The binder, a nanobody, covers a surface of the tRNA threonylcarbamoyladenosine biosynthesis protein TsaE from Synechococcales where strands, loops and helices meet, mixing charged and hydrophobic side chains. All structures and outcomes described here are computed predictions, not experimental findings.

Target sequence: MQPKSALNQAFERPKEGPREGPKEGSIERLWLADAAGTAALGQRLARELAGAGPGGPWGPRGPAPWQPPILLLSGGLGAGKTCLVQGLAAELGINEAITSPTFALAQHYQGQGSAGPTALVHLDLYRLELAAAADDLFAQEEEEAAALGALLAVEWPERLGFWPQGAWQVELQLEGEGRLALITRPQEGSPGGPPGPGAGAGPQ

Starting binder: QLQLVESGGGLVQAGGSMRLSCAASRNSGIKYMGWHRQAPGKQRELVAKIIDEDTIFADSVKGRFTISRDNTKNTVYLQMNSLKVEDTAVYYCAAGLHGRRGDYWGQGTQVTVSS

In silico complex, binder last:
Amino acid sequence: MQPKSALNQAFERPKEGPREGPKEGSIERLWLADAAGTAALGQRLARELAGAGPGGPWGPRGPAPWQPPILLLSGGLGAGKTCLVQGLAAELGINEAITSPTFALAQHYQGQGSAGPTALVHLDLYRLELAAAADDLFAQEEEEAAALGALLAVEWPERLGFWPQGAWQVELQLEGEGRLALITRPQEGSPGGPPGPGAGAGPQ
Amino acid sequence: QLQLVESGGGLVQAGGSMRLSCAASRNSGIKYMGWHRQAPGKQRELVAKIIDEDTIFADSVKGRFTISRDNTKNTVYLQMNSLKVEDTAVYYCAAGLHGRRGDYWGQGTQVTVSS
């Protein structure tokens, strides 16, 4: 039970002219009471990202190469990142058990979603201590995700030496016995500064 | 908006040492801080990043550079030892905020290593 629903209903903003949903410069904040809530967020994000998957706006049509939808997952050990990925997988109709890829670094899955075949590439950068190694693995697995028409889920993106363009981000923070999820979308670009260094260590 | 101000650059002889500082304009919400550099004619590259207690280094500086953070001053330090001419670059401070995409950047400080 989130206190916001019970306590804040009298103080919700007027319905007239709702603020845009998640918007530039803002963070969607969601309290997750337990693992089921974290998995439900994963399911929701998979649905939202499906419009950007195979056949979406980034599909393999036209002169630009198709790019996989990318979800960056931040948060410390035990914050629930793999649980969120299990929710993604459930929505994608993946029947295999989702295990942490910390040891294998990357795992590929295929499934059957409500709108057709799906795929997931699950990458964990935690064990990579050099930025070039993390960047190279990311580039390799991004290419694989594009070939598979996959959603790319990346744990520990802070290991990268660059910020992936077009990526969504979810940060999970421990909050009492639950979690606070901070969700940002690509339309909320960098805070107005120059683009960060191009992925200068990575393939350019 | 978060502002980052670098200091400590300048001219140093090869083999020498130099310490860079970067102060953030406010305390709240900083997830990580780090340093990138851009040498003449090259792309900007990550040098070092500190995320909580973890550190990440470019291979070319590991063992020679260290990074530390003073949370009471919202300041990150880059200690550069055994400097080489190829370390000559503009060094940029960068910081990521919780829940925000991308990094905030300083304006850079020149480090020149002479032979």

Numbering is sequential along each chain and follows no antibody scheme. Initially, the binder's CDR1 and CDR2 gather around target E158 and R159, while CDR3 spans target I27, W163, E171 and T184. Each step modifies the baseline, the best design so far.

## Step 1: R101->M

Binder R101, in CDR3, rests against target W163, T184, R185 and P186 and hydrogen-bonds to the A167 backbone. With R101->M installed, the design is predicted to be a superior binder and becomes the baseline.

In a shifted pose, methionine contacts target W163, A167, W168, Q169 and T184, while binder Y32 and D103 gain hydrogen bonds to W163. This partly hydrophobic patch probably suits a nonpolar chain better than a charged one.

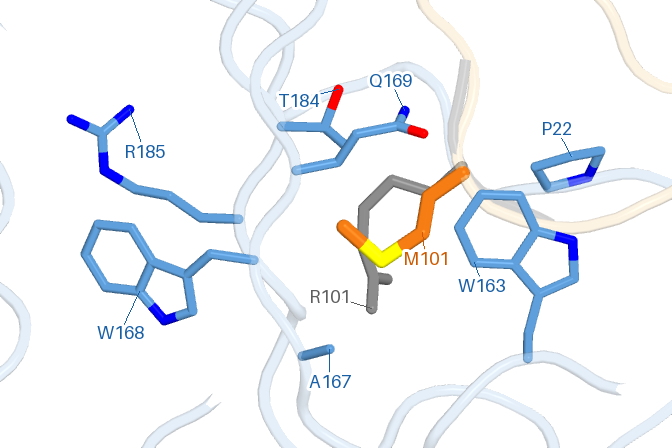
R101->M near target W163, A167 and T184, with the old side chain gray, the new one orange and target residues blue. Each close-up shows one of several predicted models, with close polar atoms joined by dashes; a bond that most other predictions lack is treated as absent in the text.

## Step 2: H98->R

Binder H98, in CDR3, touches and hydrogen-bonds to target E171. Carrying H98->R, the binder is expected to bind the target less readily, so histidine stays.

Arginine forms a salt bridge with E171, but binder Y32 and D103 lose their hydrogen bonds to target W163. Those losses may outweigh the new charge pairing.

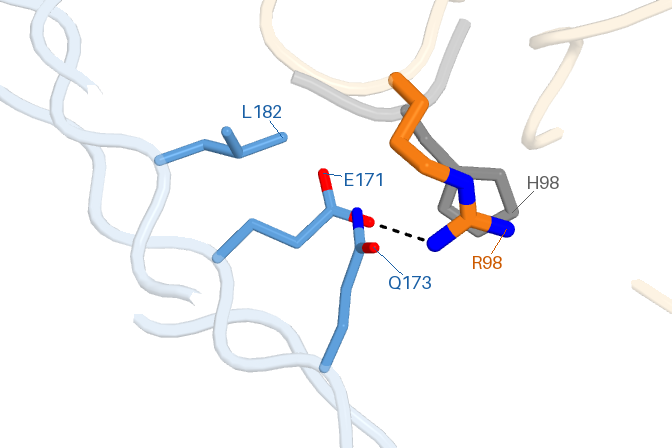
H98->R beside target E171, Q173 and L182.

## Step 3: M101->P

Binder M101 lies against target W163, A167, W168, Q169 and T184. Once M101->P is made, the modelled interaction is preserved at about the baseline level, and methionine is retained.

The pose moves, and proline keeps only target W163 and T184. These may be the position's essential partners, or proline's rigidity may offset the lost contacts.

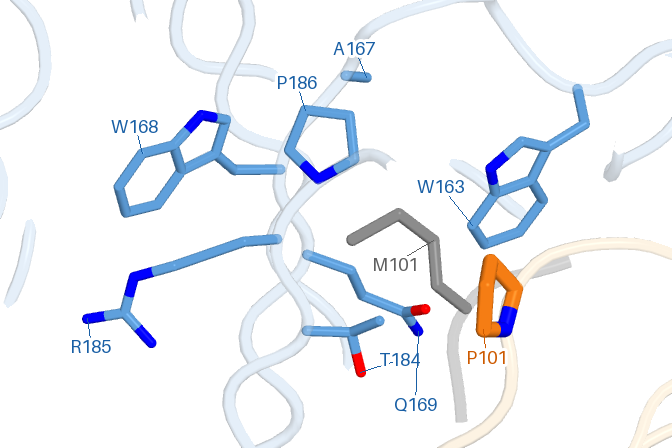
M101->P with target W163, Q169 and T184.

## Step 4: R100->Y

Binder R100, in CDR3, contacts target E24 and I27, and its backbone hydrogen-bonds to Q169. The swap R100->Y yields a superior predicted binder and is carried forward.

Tyrosine keeps those contacts and adds target P22 and K23. Hydrogen bonds also appear from binder K31 to target S74 and from binder Y104 to the P22 backbone. The ring plausibly offers the target loop a broader surface to settle against.

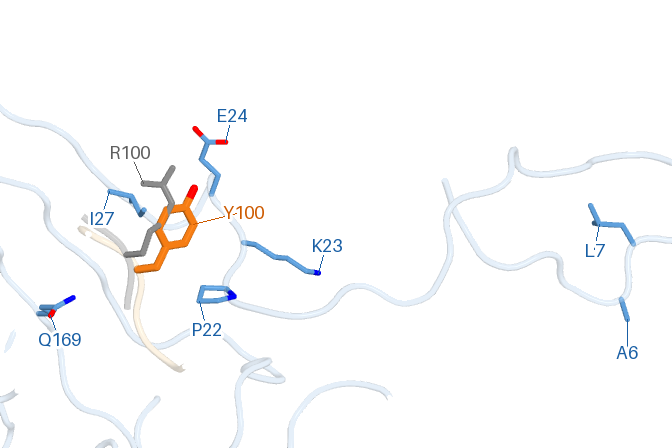
R100->Y among target P22, K23, E24 and I27.

## Step 5: H98->R alongside Y100

Binder H98 still hydrogen-bonds to target E171 in the new baseline. Given H98->R, the binder is now predicted to bind far less readily, and the swap is dropped.

The salt bridge to E171 forms again, but the pose changes, breaking the hydrogen bonds from the binder's Y100 backbone to target Q169 and from binder K31 to target S74. This version of CDR3 seems unable to fit arginine without disturbing other contacts.

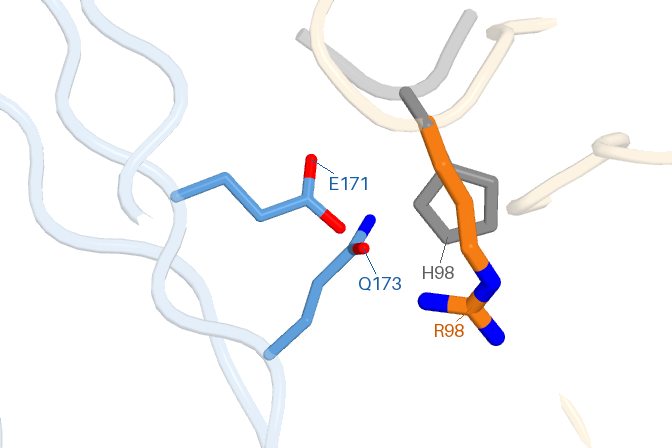
H98->R next to target E171 and Q173.

## Step 6: H98->R and Y100->A

Binder H98 engages target E171, while binder Y100 covers target P22, K23, E24 and I27. Once H98->R and Y100->A are made together, the computed interaction is strengthened, and both enter the baseline.

In the altered pose, R98 pairs with E171 and also lies along target Q173 and L182. A100 keeps P22 and the backbone bond to target Q169. Binder M101 gains a backbone hydrogen bond with target K23, and framework residues R44 and Y92 reach target P18, although binder K31 leaves target S74 and E158.

This design differs from that of step 5 only at position 100, so alanine is favored over tyrosine when R98 is present, perhaps because it lets the loop reseat. Its effect without R98 is untested.

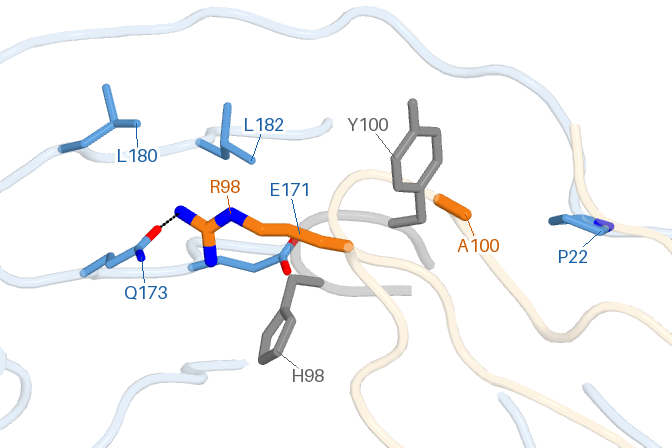
H98->R and Y100->A with target P22, E171, Q173 and L182.

## Step 7: R98->N

Binder R98 has a salt bridge to target E171 and touches Q173 and L182. With R98->N installed, the design is predicted to be a far inferior binder, and arginine stays.

Asparagine reaches only L182, and in the shifted pose binder M101 loses target W163. A short, neutral amide probably lacks the reach and charge useful here.

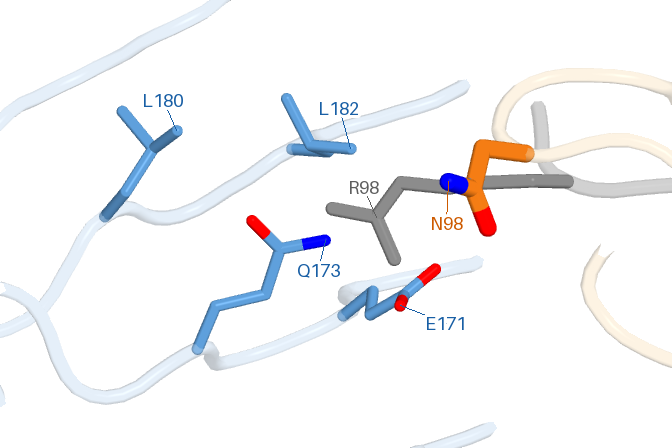
R98->N facing target E171, Q173 and L182.

## Step 8: K49->R

Binder K49, in CDR2, hydrogen-bonds to the backbone of target E158 and L160. Bearing K49->R, the binder is expected to bind much less readily, leaving the baseline unchanged.

Arginine keeps both bonds, yet the pose moves. Binder K31 and G99 lose hydrogen bonds to target Q169 and E171, respectively, and binder L46 leaves target A131. The bulkier head group may satisfy the same backbone site only by displacing the binder.

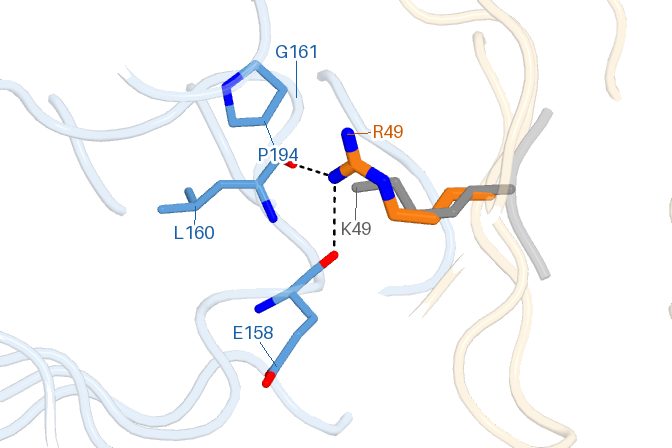
K49->R near target E158, L160 and G161.

## Step 9: Y32->N

Binder Y32, in CDR1, leans on target E158. Once Y32->N is made, the predicted interaction is severely undermined, and tyrosine is kept.

The variant cannot be placed reliably on the target, so its contacts are unknown. The aromatic ring may provide packing or loop support that asparagine cannot.

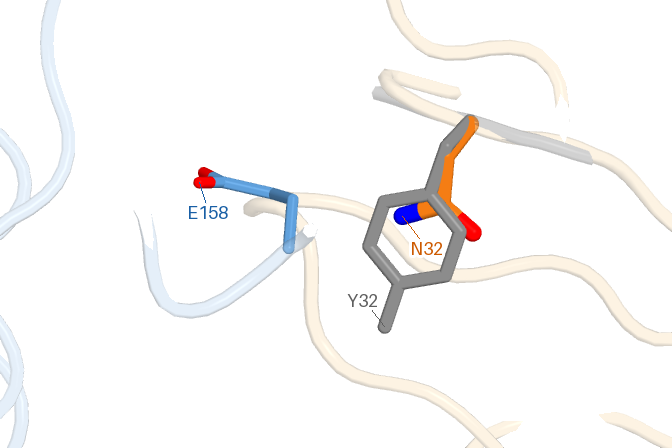
Y32->N beside target E158, with the variant laid onto the earlier design's pose.

## Step 10: R98->G

Binder R98 spans target E171, Q173 and L182. The swap R98->G gives a far inferior predicted binder and is discarded.

No dependable bound arrangement emerges. Glycine removes the side chain and loosens the backbone, and either could contribute; together with the asparagine result, this suggests that the baseline relies on arginine here.

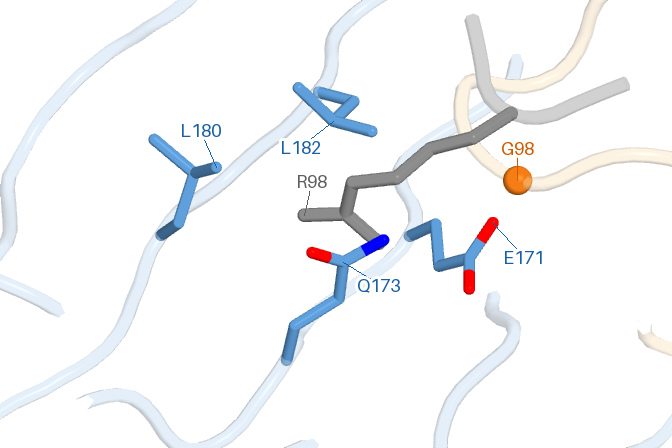
R98->G with target E171, Q173 and L182.

## Step 11: M101->N and G102->P

Binder M101 shares a backbone hydrogen bond with target K23 and contacts W163, T184, R185 and P186, while binder G102 only grazes target P22 and W163. With M101->N and G102->P, the binder is computed to bind far less readily, and neither swap is kept.

The binding geometry is uncertain. Asparagine may be too polar for the patch, and proline may distort the loop, but their effects cannot be separated.

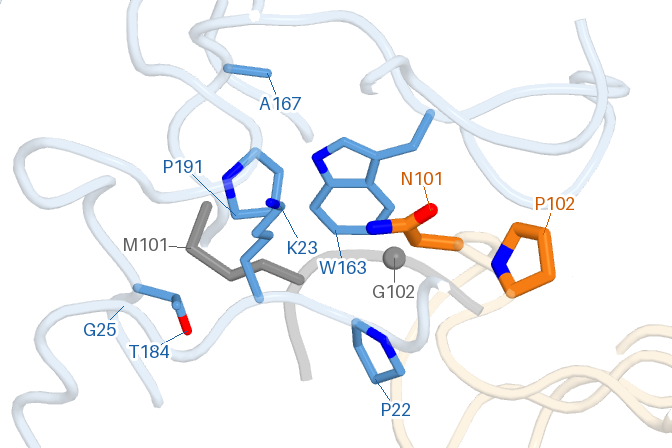
M101->N and G102->P, overlaid on the earlier pose, near target P22, K23, W163 and T184.

## Step 12: D54->S

Binder D54, in CDR2, forms a salt bridge with target R159. Once D54->S is made, the modelled interaction remains about as in the baseline, which keeps aspartate.

Serine hydrogen-bonds to R159, while binder K31 and W105 gain packing against target E171 and R19, respectively. A neutral polar partner appears sufficient for this arginine.

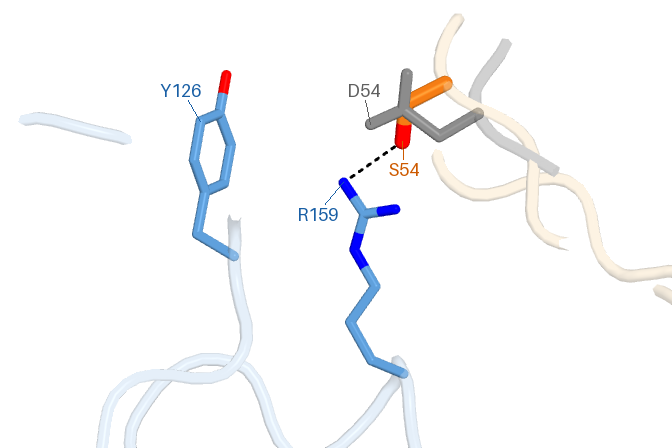
D54->S alongside target Y126 and R159.

## Step 13: M101->L

Binder M101 sits against target W163, T184, R185 and P186, with its backbone bonded to K23. With M101->L installed, the design is expected to be a superior binder and becomes the baseline.

The pose adjusts, and leucine keeps all these contacts except R185, while binder Y92 leaves target P18. The contacts alone do not explain the gain; leucine's lower flexibility may reduce the cost of binding.

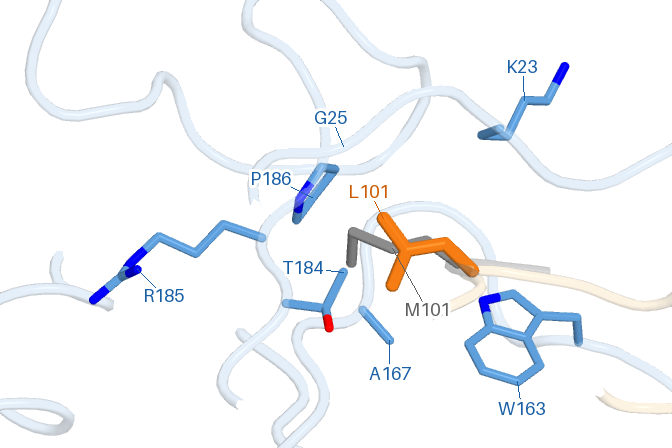
M101->L among target K23, W163, T184 and P186.

## Step 14: G102->V

Binder G102 makes only glancing contact with target P22 and W163. Carrying G102->V, the binder is predicted to bind much less readily, so glycine stays.

There is no trustworthy pose to inspect. Branched valine may crowd the space near these target residues or resist a backbone turn that glycine allows.

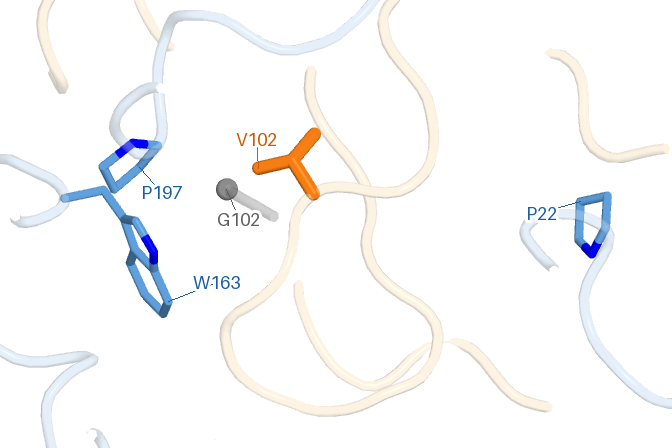
G102->V near target P22 and W163.

## Step 15: G99->S and A100->T

The backbones of binder G99 and A100 hydrogen-bond to target E171 and Q169, respectively, and A100 also touches target P22. Once G99->S and A100->T are made, the computed interaction is greatly undermined, and both are set aside.

The variant's placement is unresolved. Added bulk might keep this stretch of backbone from approaching the target strand, though neither swap can be singled out.

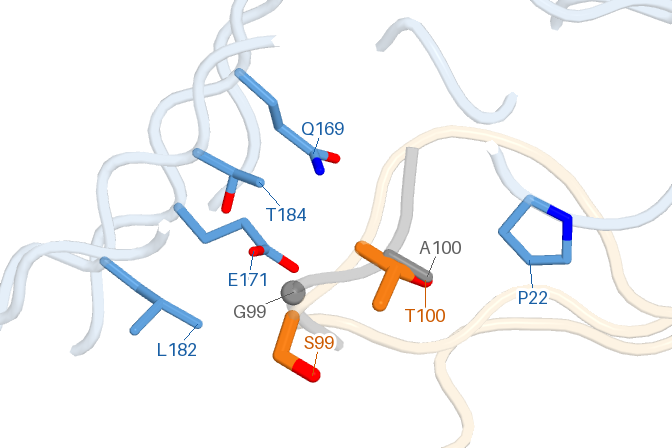
G99->S and A100->T, overlaid on the earlier pose, with target P22, Q169 and E171.

## Step 16: G102->S

Binder G102 lightly brushes target P22 and W163. With G102->S installed, the design is predicted to be a far inferior binder, and the baseline stands.

Again, no reliable complex is obtained. Since even small, polar serine fares as poorly as valine, the position probably needs glycine's backbone freedom or its lack of a side chain.

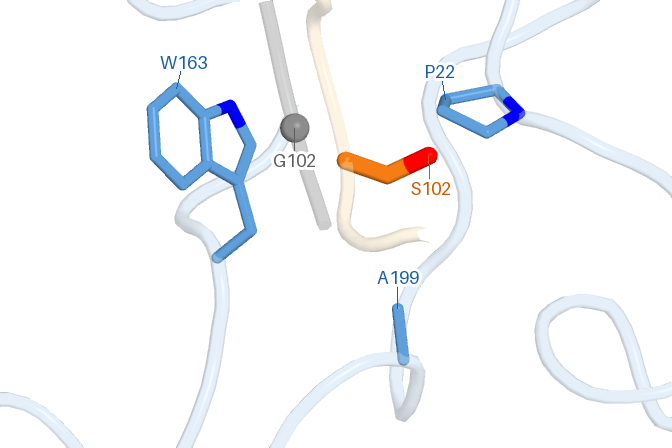
G102->S beside target P22 and W163.

## The resulting design

The best design is that of step 13, which carries H98->R, R100->A and R101->L relative to the start. It is predicted to bind far better than the starting nanobody, and its interface is modelled with confidence.

Final binder: QLQLVESGGGLVQAGGSMRLSCAASRNSGIKYMGWHRQAPGKQRELVAKIIDEDTIFADSVKGRFTISRDNTKNTVYLQMNSLKVEDTAVYYCAAGLRGALGDYWGQGTQVTVSS

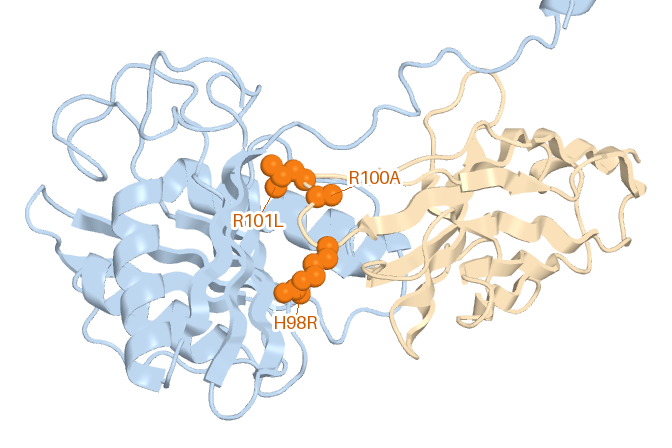
The final complex, with the target pale blue, the binder pale orange and side chains that differ from the start as orange spheres.

The predictions favor a CDR3 whose backbone lies close to the target, with binder positions 99, 100 and 101 hydrogen-bonding to target E171, Q169 and K23. Position 101 does best with a nonpolar side chain against target W163 and T184, leucine leading those tried. Arginine at 98 is favored with alanine at 100, but not with arginine or tyrosine there. In the final model it hydrogen-bonds to target Q173 and rests on L182 without the earlier E171 salt bridge, so its reach may matter as much as its charge.

Outside CDR3, the predictions favor keeping the binder's aromatic Y32 against target E158 and its K49 on the backbone of target E158 and L160. Binder position 54 accepts either aspartate or serine opposite target R159. The changes they disfavor are shortening binder R98, replacing Y32 with a small amide, enlarging K49 to arginine, adding bulk at 99 and 100 together, and giving G102 a side chain.